Researcher: The target is a RICIN domain-containing protein from Lentzea, possibly a single domain of it.

Target sequence: MEIDLGFRLVNWNSTKCALARGGADNTPIVQYTCLAYQDQRWNLAAKGGGKFQIYNMNSGKCLLVRGSANEAPVVQFTCLDYADQYWEIIPYTPAVYFWLRNVNSGKCLLVRGNNDNAQLVQTECAGYPDQAWAQLAPS

Starting minibinder: KKFFFSLYYYYVAAMTEEQKKEAREFIKKEKKEWEKAGLTEEDRELAKKELEIFKEAYGDELPKFSDEDDELLVDLMIYSFYLALKQ

Co-folded model of the target and the binder:
Amino acid sequence: MEIDLGFRLVNWNSTKCALARGGADNTPIVQYTCLAYQDQRWNLAAKGGGKFQIYNMNSGKCLLVRGSANEAPVVQFTCLDYADQYWEIIPYTPAVYFWLRNVNSGKCLLVRGNNDNAQLVQTECAGYPDQAWAQLAPS
Amino acid sequence: KKFFFSLYYYYVAAMTEEQKKEAREFIKKEKKEWEKAGLTEEDRELAKKELEIFKEAYGDELPKFSDEDDELLVDLMIYSFYLALKQ
């Protein structure tokens, strides 16, 4: 029996990884130095049509963004069948990087700057490196 | 437990043929750096085995890929491990 350790999400601009500290609903998703910690490991739940939820392996909770505003915070919340928890991948860049677009808002996941604990937010999908992510092996 | 654990399956499924061509060219250049970093043919064979296991488990729910697209997917998964080695 193999244990699925998931993946980490690394931001192209910052080279830091997305995480959620703790298990509470509405915990903000932040970036931090990429480490082999359970709260930096994510996995996917298929929803059909190329859409999926992204859930944290420590908390079991899903990434979401409420509403359509630019800069709306990305948080974790109990996984439910709502479009604001659905994401799709958009191929981008000559590297192996991609955008992650929220199905409800049509906006892309990003984190601004290089600081640990900077919050992930959404904004209009454009060709900027801080909107580009890659899958990183869980360790 | 959910069926997908790798973003790169969705990535290849979402690519145009032009995007796939560009990705293959990028990968061709990167293979030398992977090999210098210690990623071997044995690692590639393991990734191929993992892909076949994944397909057997979830095949009805996955788009069918050509052999060429499967090779791209394996290479992208290897690249993910290469990125981890660089961290």

Modeller: All structures and binding changes here are computed predictions, not laboratory measurements.

Researcher: Give me a call on binder edits Y8R in helix 1 and L83Q in helix 4: keep, cut, or indifferent?

Modeller: Cut; predicted binding worsens. Y8 packs against target V96, F98 and Q135 and hydrogen-bonds to the V96 and Q135 backbones. Arginine retains only a backbone bond to Q135, plausibly suiting this hydrophobic patch poorly. L83Q gives up only glancing contacts.

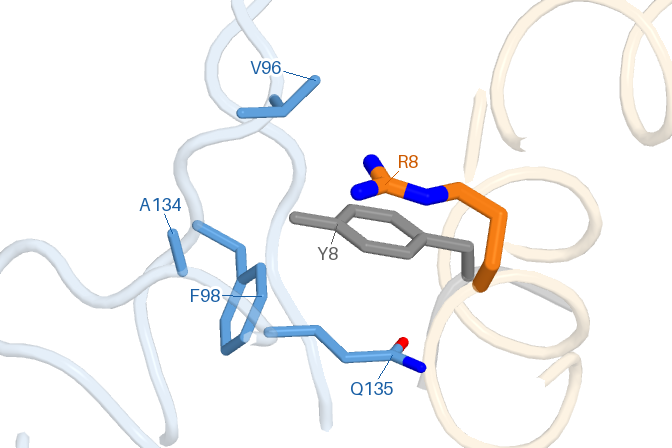
Y8R beside target V96, F98 and Q135, with the old side chain gray, the new one orange and target residues blue. Here and below, any dashes link polar atoms that lie close in one sampled model; the description keeps to bonds found in a majority of the models.

Researcher: Is K2D in the opening loop, with F81D in helix 4, an upgrade or a downgrade?

Modeller: A predicted downgrade. D2 picks up target L5, and position 81 still just brushes target A137. Binder L7, Y8 and Y10 each lose some packing, though the local contacts don't explain why.

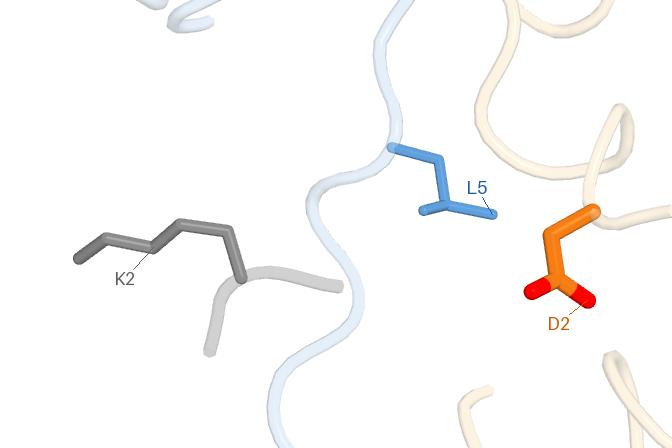
K2D near target L5, with the old binder overlaid on the new pose.

Researcher: Would K1I and F5P in that loop, plus L7A and Y8M in helix 1, raise or lower binding?

Modeller: Neither; predicted binding is about unchanged, so the starting design remains the reference. L7 packs against target F7, L44, F52, I89 and F98, whereas alanine reaches only F7. M8 holds only target Q135, and I1 hardly makes contact. A new backbone bond from P5 to Q135 may compensate.

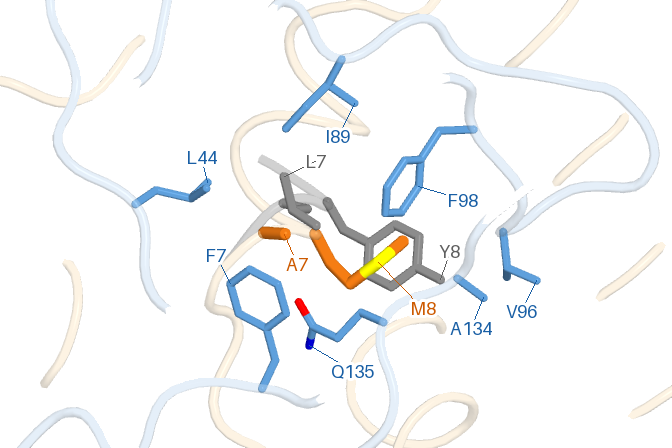
L7A and Y8M among target F7, L44, V96, F98 and Q135.

Researcher: Is L7Q with A84N, in helix 4, a neutral change?

Modeller: No, it's predicted to be highly detrimental. Q7 bonds to the target's G6 backbone but leaves F52, I89 and F98. The pose shifts, and binder Y8 loses target V96 and F98. N84 adds hydrogen bonds to target R8 and S139, which may not repay putting an amide in a hydrophobic site.

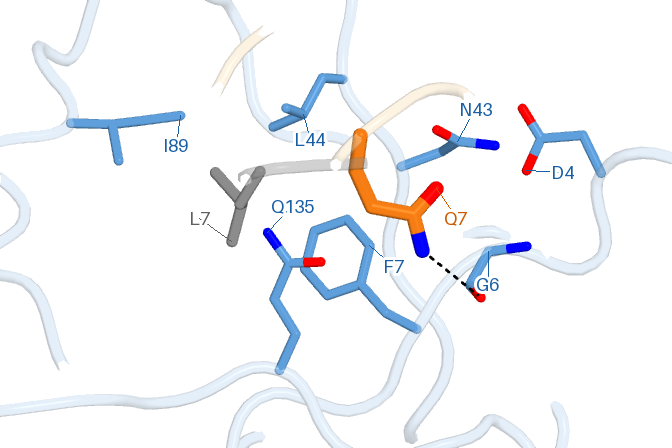
L7Q with target G6, F7, L44 and I89.

Researcher: Rank F81Y plus Q87I, at the binder's tip, against the reference.

Modeller: They look equivalent in the prediction, so neither edit stays. Y81 settles against target A137, and I87 adds target V10 to the existing C34 and L136 contacts. Extra packing at this edge seems to buy little.

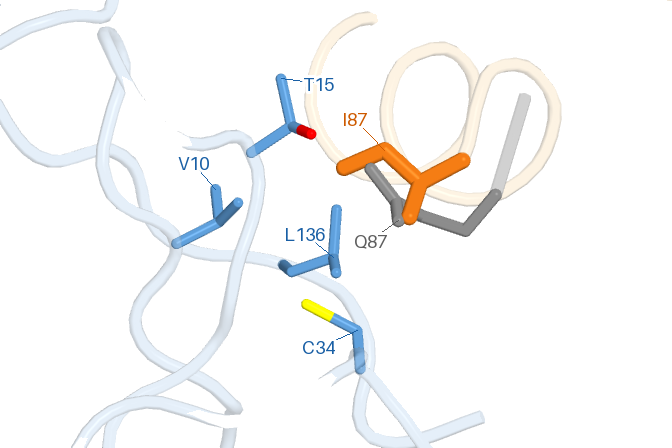
Q87I near target V10, C34 and L136.

Researcher: Would K1P, Y10M, Y11R and M15I, the last three in or just after helix 1, bind less well?

Modeller: Yes, far less well, by prediction. R11 forms hydrogen bonds but loses tyrosine's packing on target P91, V96 and Y97, while M10 loses target L44. I15 adds target A95, and P1 stays clear. Removing two aromatic rings from a hydrophobic surface is a plausible cause.

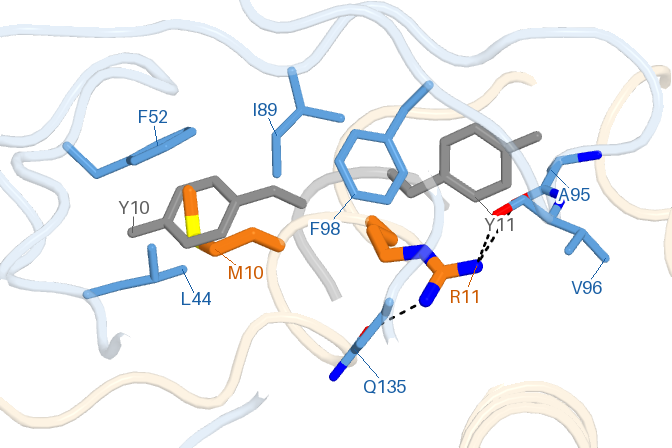
Y11R and Y10M against target L44, F52, I89 and F98.

Researcher: Keep or cut L7R, Y8L, A84F and, in helix 2, F26W?

Modeller: Cut; predicted binding falls sharply, and no reliable pose emerges. In the reference, F26 rests on target P94 through V96, and A84 on target L136. Arginine at the hydrophobic L7 site is a suspect, but these edits can't be separated.

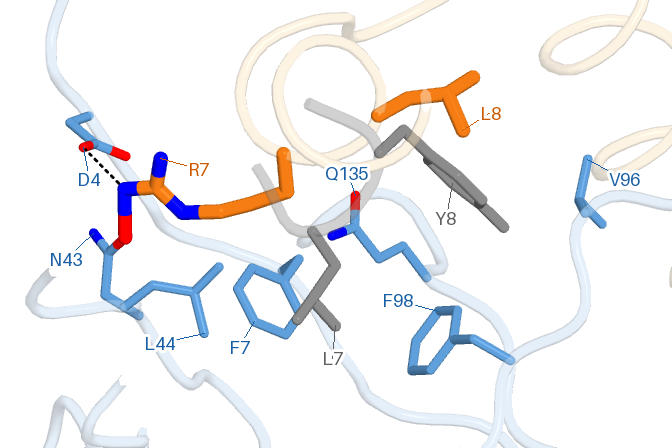
L7R and Y8L near target F7, L44, V96 and F98.

Researcher: Is Y8F with A84N an upgrade or a downgrade?

Modeller: A downgrade, as modelled. Without the hydroxyl, F8 loses tyrosine's hydrogen bonds and packs only on target Q135, suggesting the hydroxyl helps seat the ring. N84 again bonds to target R8 and S139, and could share the blame.

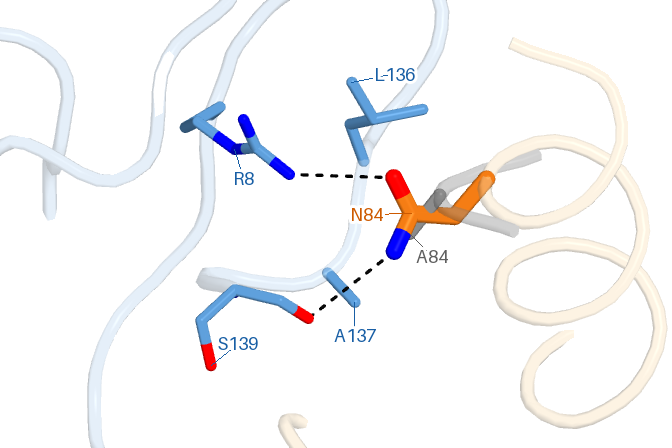
A84N with target R8, L136 and S139.

Researcher: Would A14P and M15D at the end of helix 1, with Y79F and L83R in helix 4, raise or lower binding?

Modeller: Lower it greatly, the prediction says, leaving no trustworthy pose. In the reference, A14 and M15 cover target P91, and Y79 meets target V96. Proline may distort the helix, and the new charges may suit these nonpolar neighbours poorly.

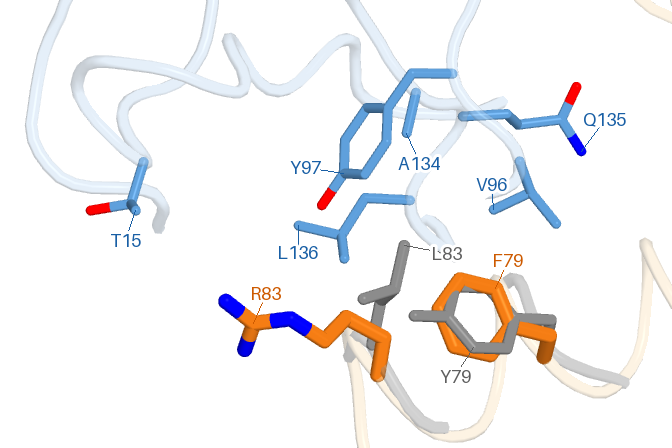
L83R and Y79F near target V96, Y97 and L136, with the variant overlaid on the earlier pose.

Researcher: Is I27Y in helix 2, with E50Q in helix 3, neutral?

Modeller: No, it's predicted to be beneficial, and becomes the reference. I27 only grazed target V96, and neither new side chain makes a lasting contact. Q50 removes a negative charge near target E2, perhaps easing repulsion. The pose also shifts, bringing binder F4 onto target A137 and letting binder Y11 bond to the target's Y92 backbone.

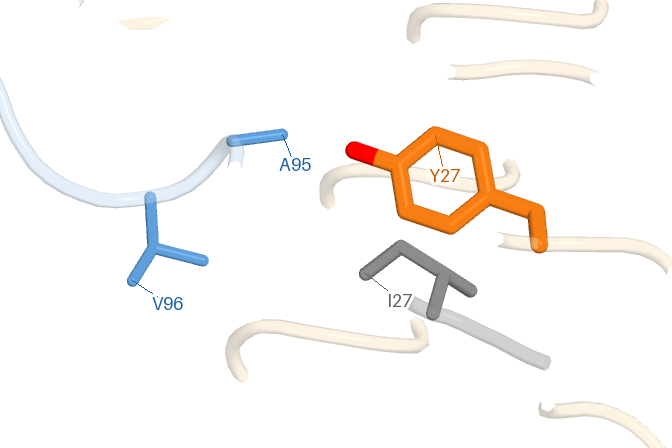
I27Y near target A95 and V96.

Researcher: Which binds more strongly, Y8W with Y10P or the reference?

Modeller: The reference, by a wide predicted margin; the variant has no dependable pose. Y10 normally covers target L44, G50 and F52. Proline removes that ring and may disrupt helix 1, while tryptophan is bulkier than Y8 and lacks its hydroxyl.

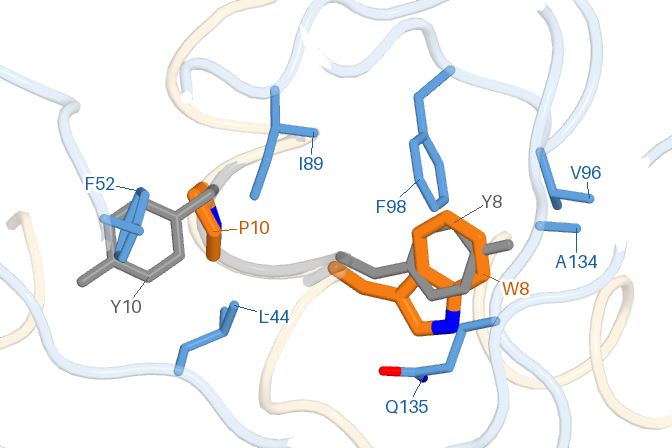
Y8W and Y10P near target L44, F52, V96 and F98.

Researcher: Would A14K with Q19S, in helix 2, bind less well?

Modeller: Yes, less well in the model. K14 keeps target P91, adds I89 and forms a salt bridge with E88, while S19 gains target T93. Those added contacts don't account for the decline.

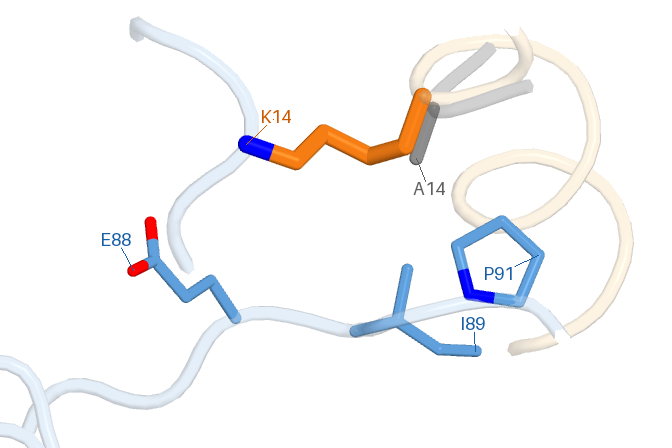
A14K with target E88, I89 and P91.

Researcher: Your call on F4H, in the opening loop, with A84Q?

Modeller: Keep; predicted binding improves, making this candidate the reference. H4 retains a backbone bond to target Q135 and trades A137 and P138 for G6. A84 had drifted out of contact, whereas Q84 packs on target L136 and bonds to the Q135 backbone. That longer reach may help, though either edit could be responsible.

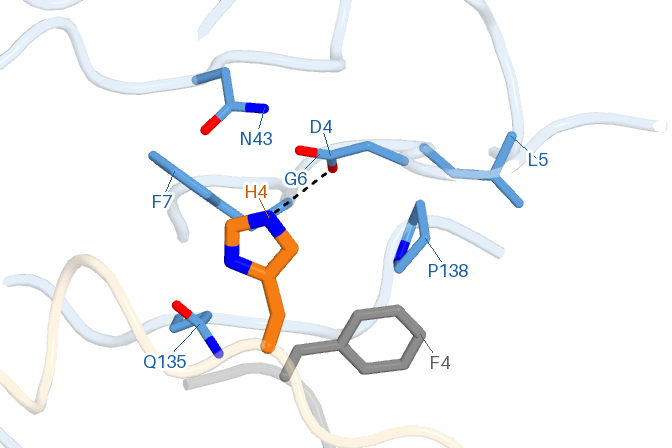
F4H near target G6, Q135 and P138.

Researcher: Are E52K, I53K, F54Y and A57K, all in helix 3, an upgrade or a downgrade?

Modeller: A predicted upgrade, and the new reference. None of these positions had a stable contact. Now K53 and K57 skim target E2 and D4, while K52 and Y54 stay clear. A more positive helix plausibly complements that acidic stretch, even without firm salt bridges.

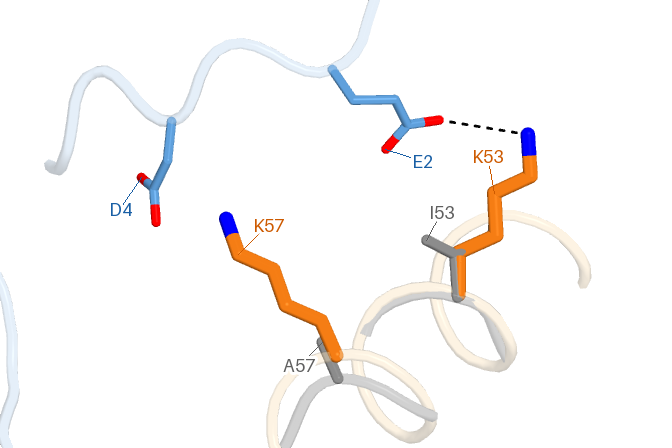
A57K and I53K near target E2 and D4.

Researcher: Should L7K with E22L, in helix 2, raise or lower binding?

Modeller: Lower it steeply, most likely; no convincing pose is predicted. E22 only skirted target T93 and P94, whereas L7 fills the hydrophobic site. Burying lysine there is probably costly, consistent with the glutamine and arginine candidates.

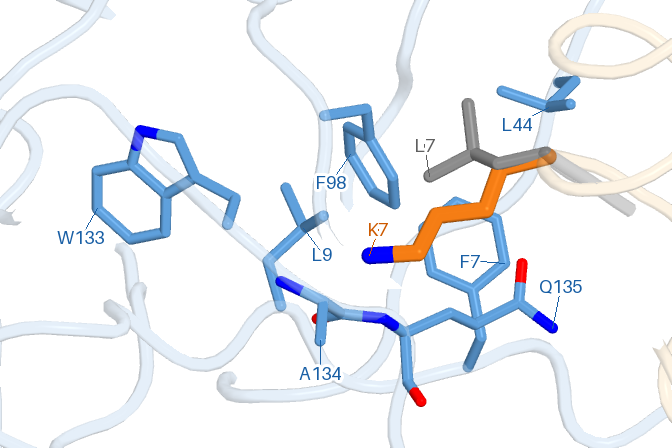
L7K near target F7, L44 and F98, with the variant overlaid on the earlier pose.

Researcher: Is F5L with K53N neutral?

Modeller: No, it's expected to be detrimental. Position 5 only brushes target Q135 either way, while N53 loses the charge near target E2, which may matter. Binder H4 also loses its backbone bond to Q135, and binder L7 its packing on target I89.

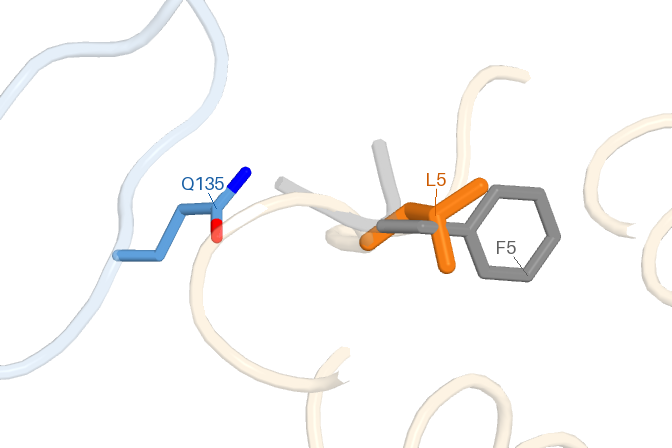
F5L beside target Q135.

Researcher: Rank Y10K with K53Y against the reference.

Modeller: The reference is predicted to bind more strongly. K10 keeps target L44 and F52 but loses G50, and Y53 leaves target E2. Either the missing ring at 10 or the missing charge at 53 could explain it.

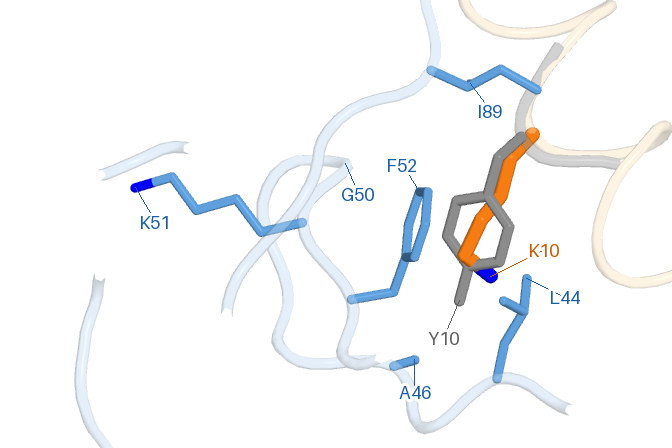
Y10K near target L44, G50 and F52.

Researcher: Which design comes out best?

Modeller: The one carrying F4H, I27Y, E50Q, E52K, I53K, F54Y, A57K and A84Q. It is predicted to bind far better than the start, with a confidently modelled interface.

Final sequence: KKFHFSLYYYYVAAMTEEQKKEAREFYKKEKKEWEKAGLTEEDRELAKKQLKKYKEKYGDELPKFSDEDDELLVDLMIYSFYLQLKQ

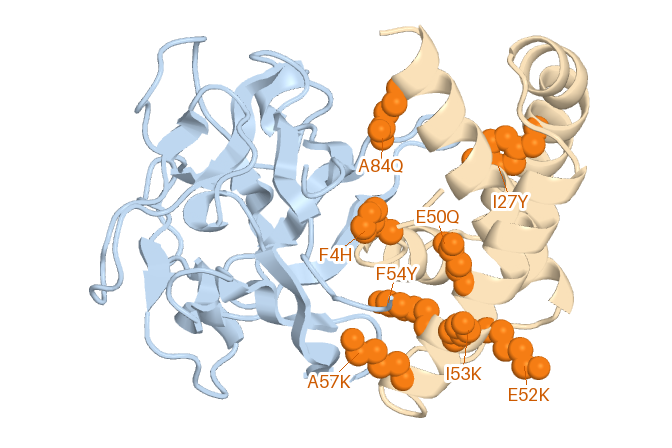
The final complex, with the target pale blue, the binder pale orange and changed side chains as orange spheres.

Researcher: What does this target want from a binder?

Modeller: The predictions favor a hydrophobic, aromatic helix 1. Binder L7 sits among target F7, L44, F52, I89 and F98. Y10 covers target L44 and F52, while Y8 and Y11 combine ring packing on the target's F98 patch with hydrogen bonds to its backbone. Binder A14, M15, F26 and Y79 supply nonpolar cover along target P91 to V96, and Y27 ends up bonding to the target's P94 backbone.

Around that core, they favor backbone bonds to target Q135 and a neutral or positive helix 3 facing target E2 and D4, including lysine at 53. H4 and Q84 help as a pair, although Q84's contacts don't persist in the final model.

They disfavor polar or charged side chains at binder position 7, prolines within helix 1 and, generally, replacing its tyrosines. These lessons come from combined edits, and the candidate with L7A and Y8M shows some tolerance for smaller nonpolar residues.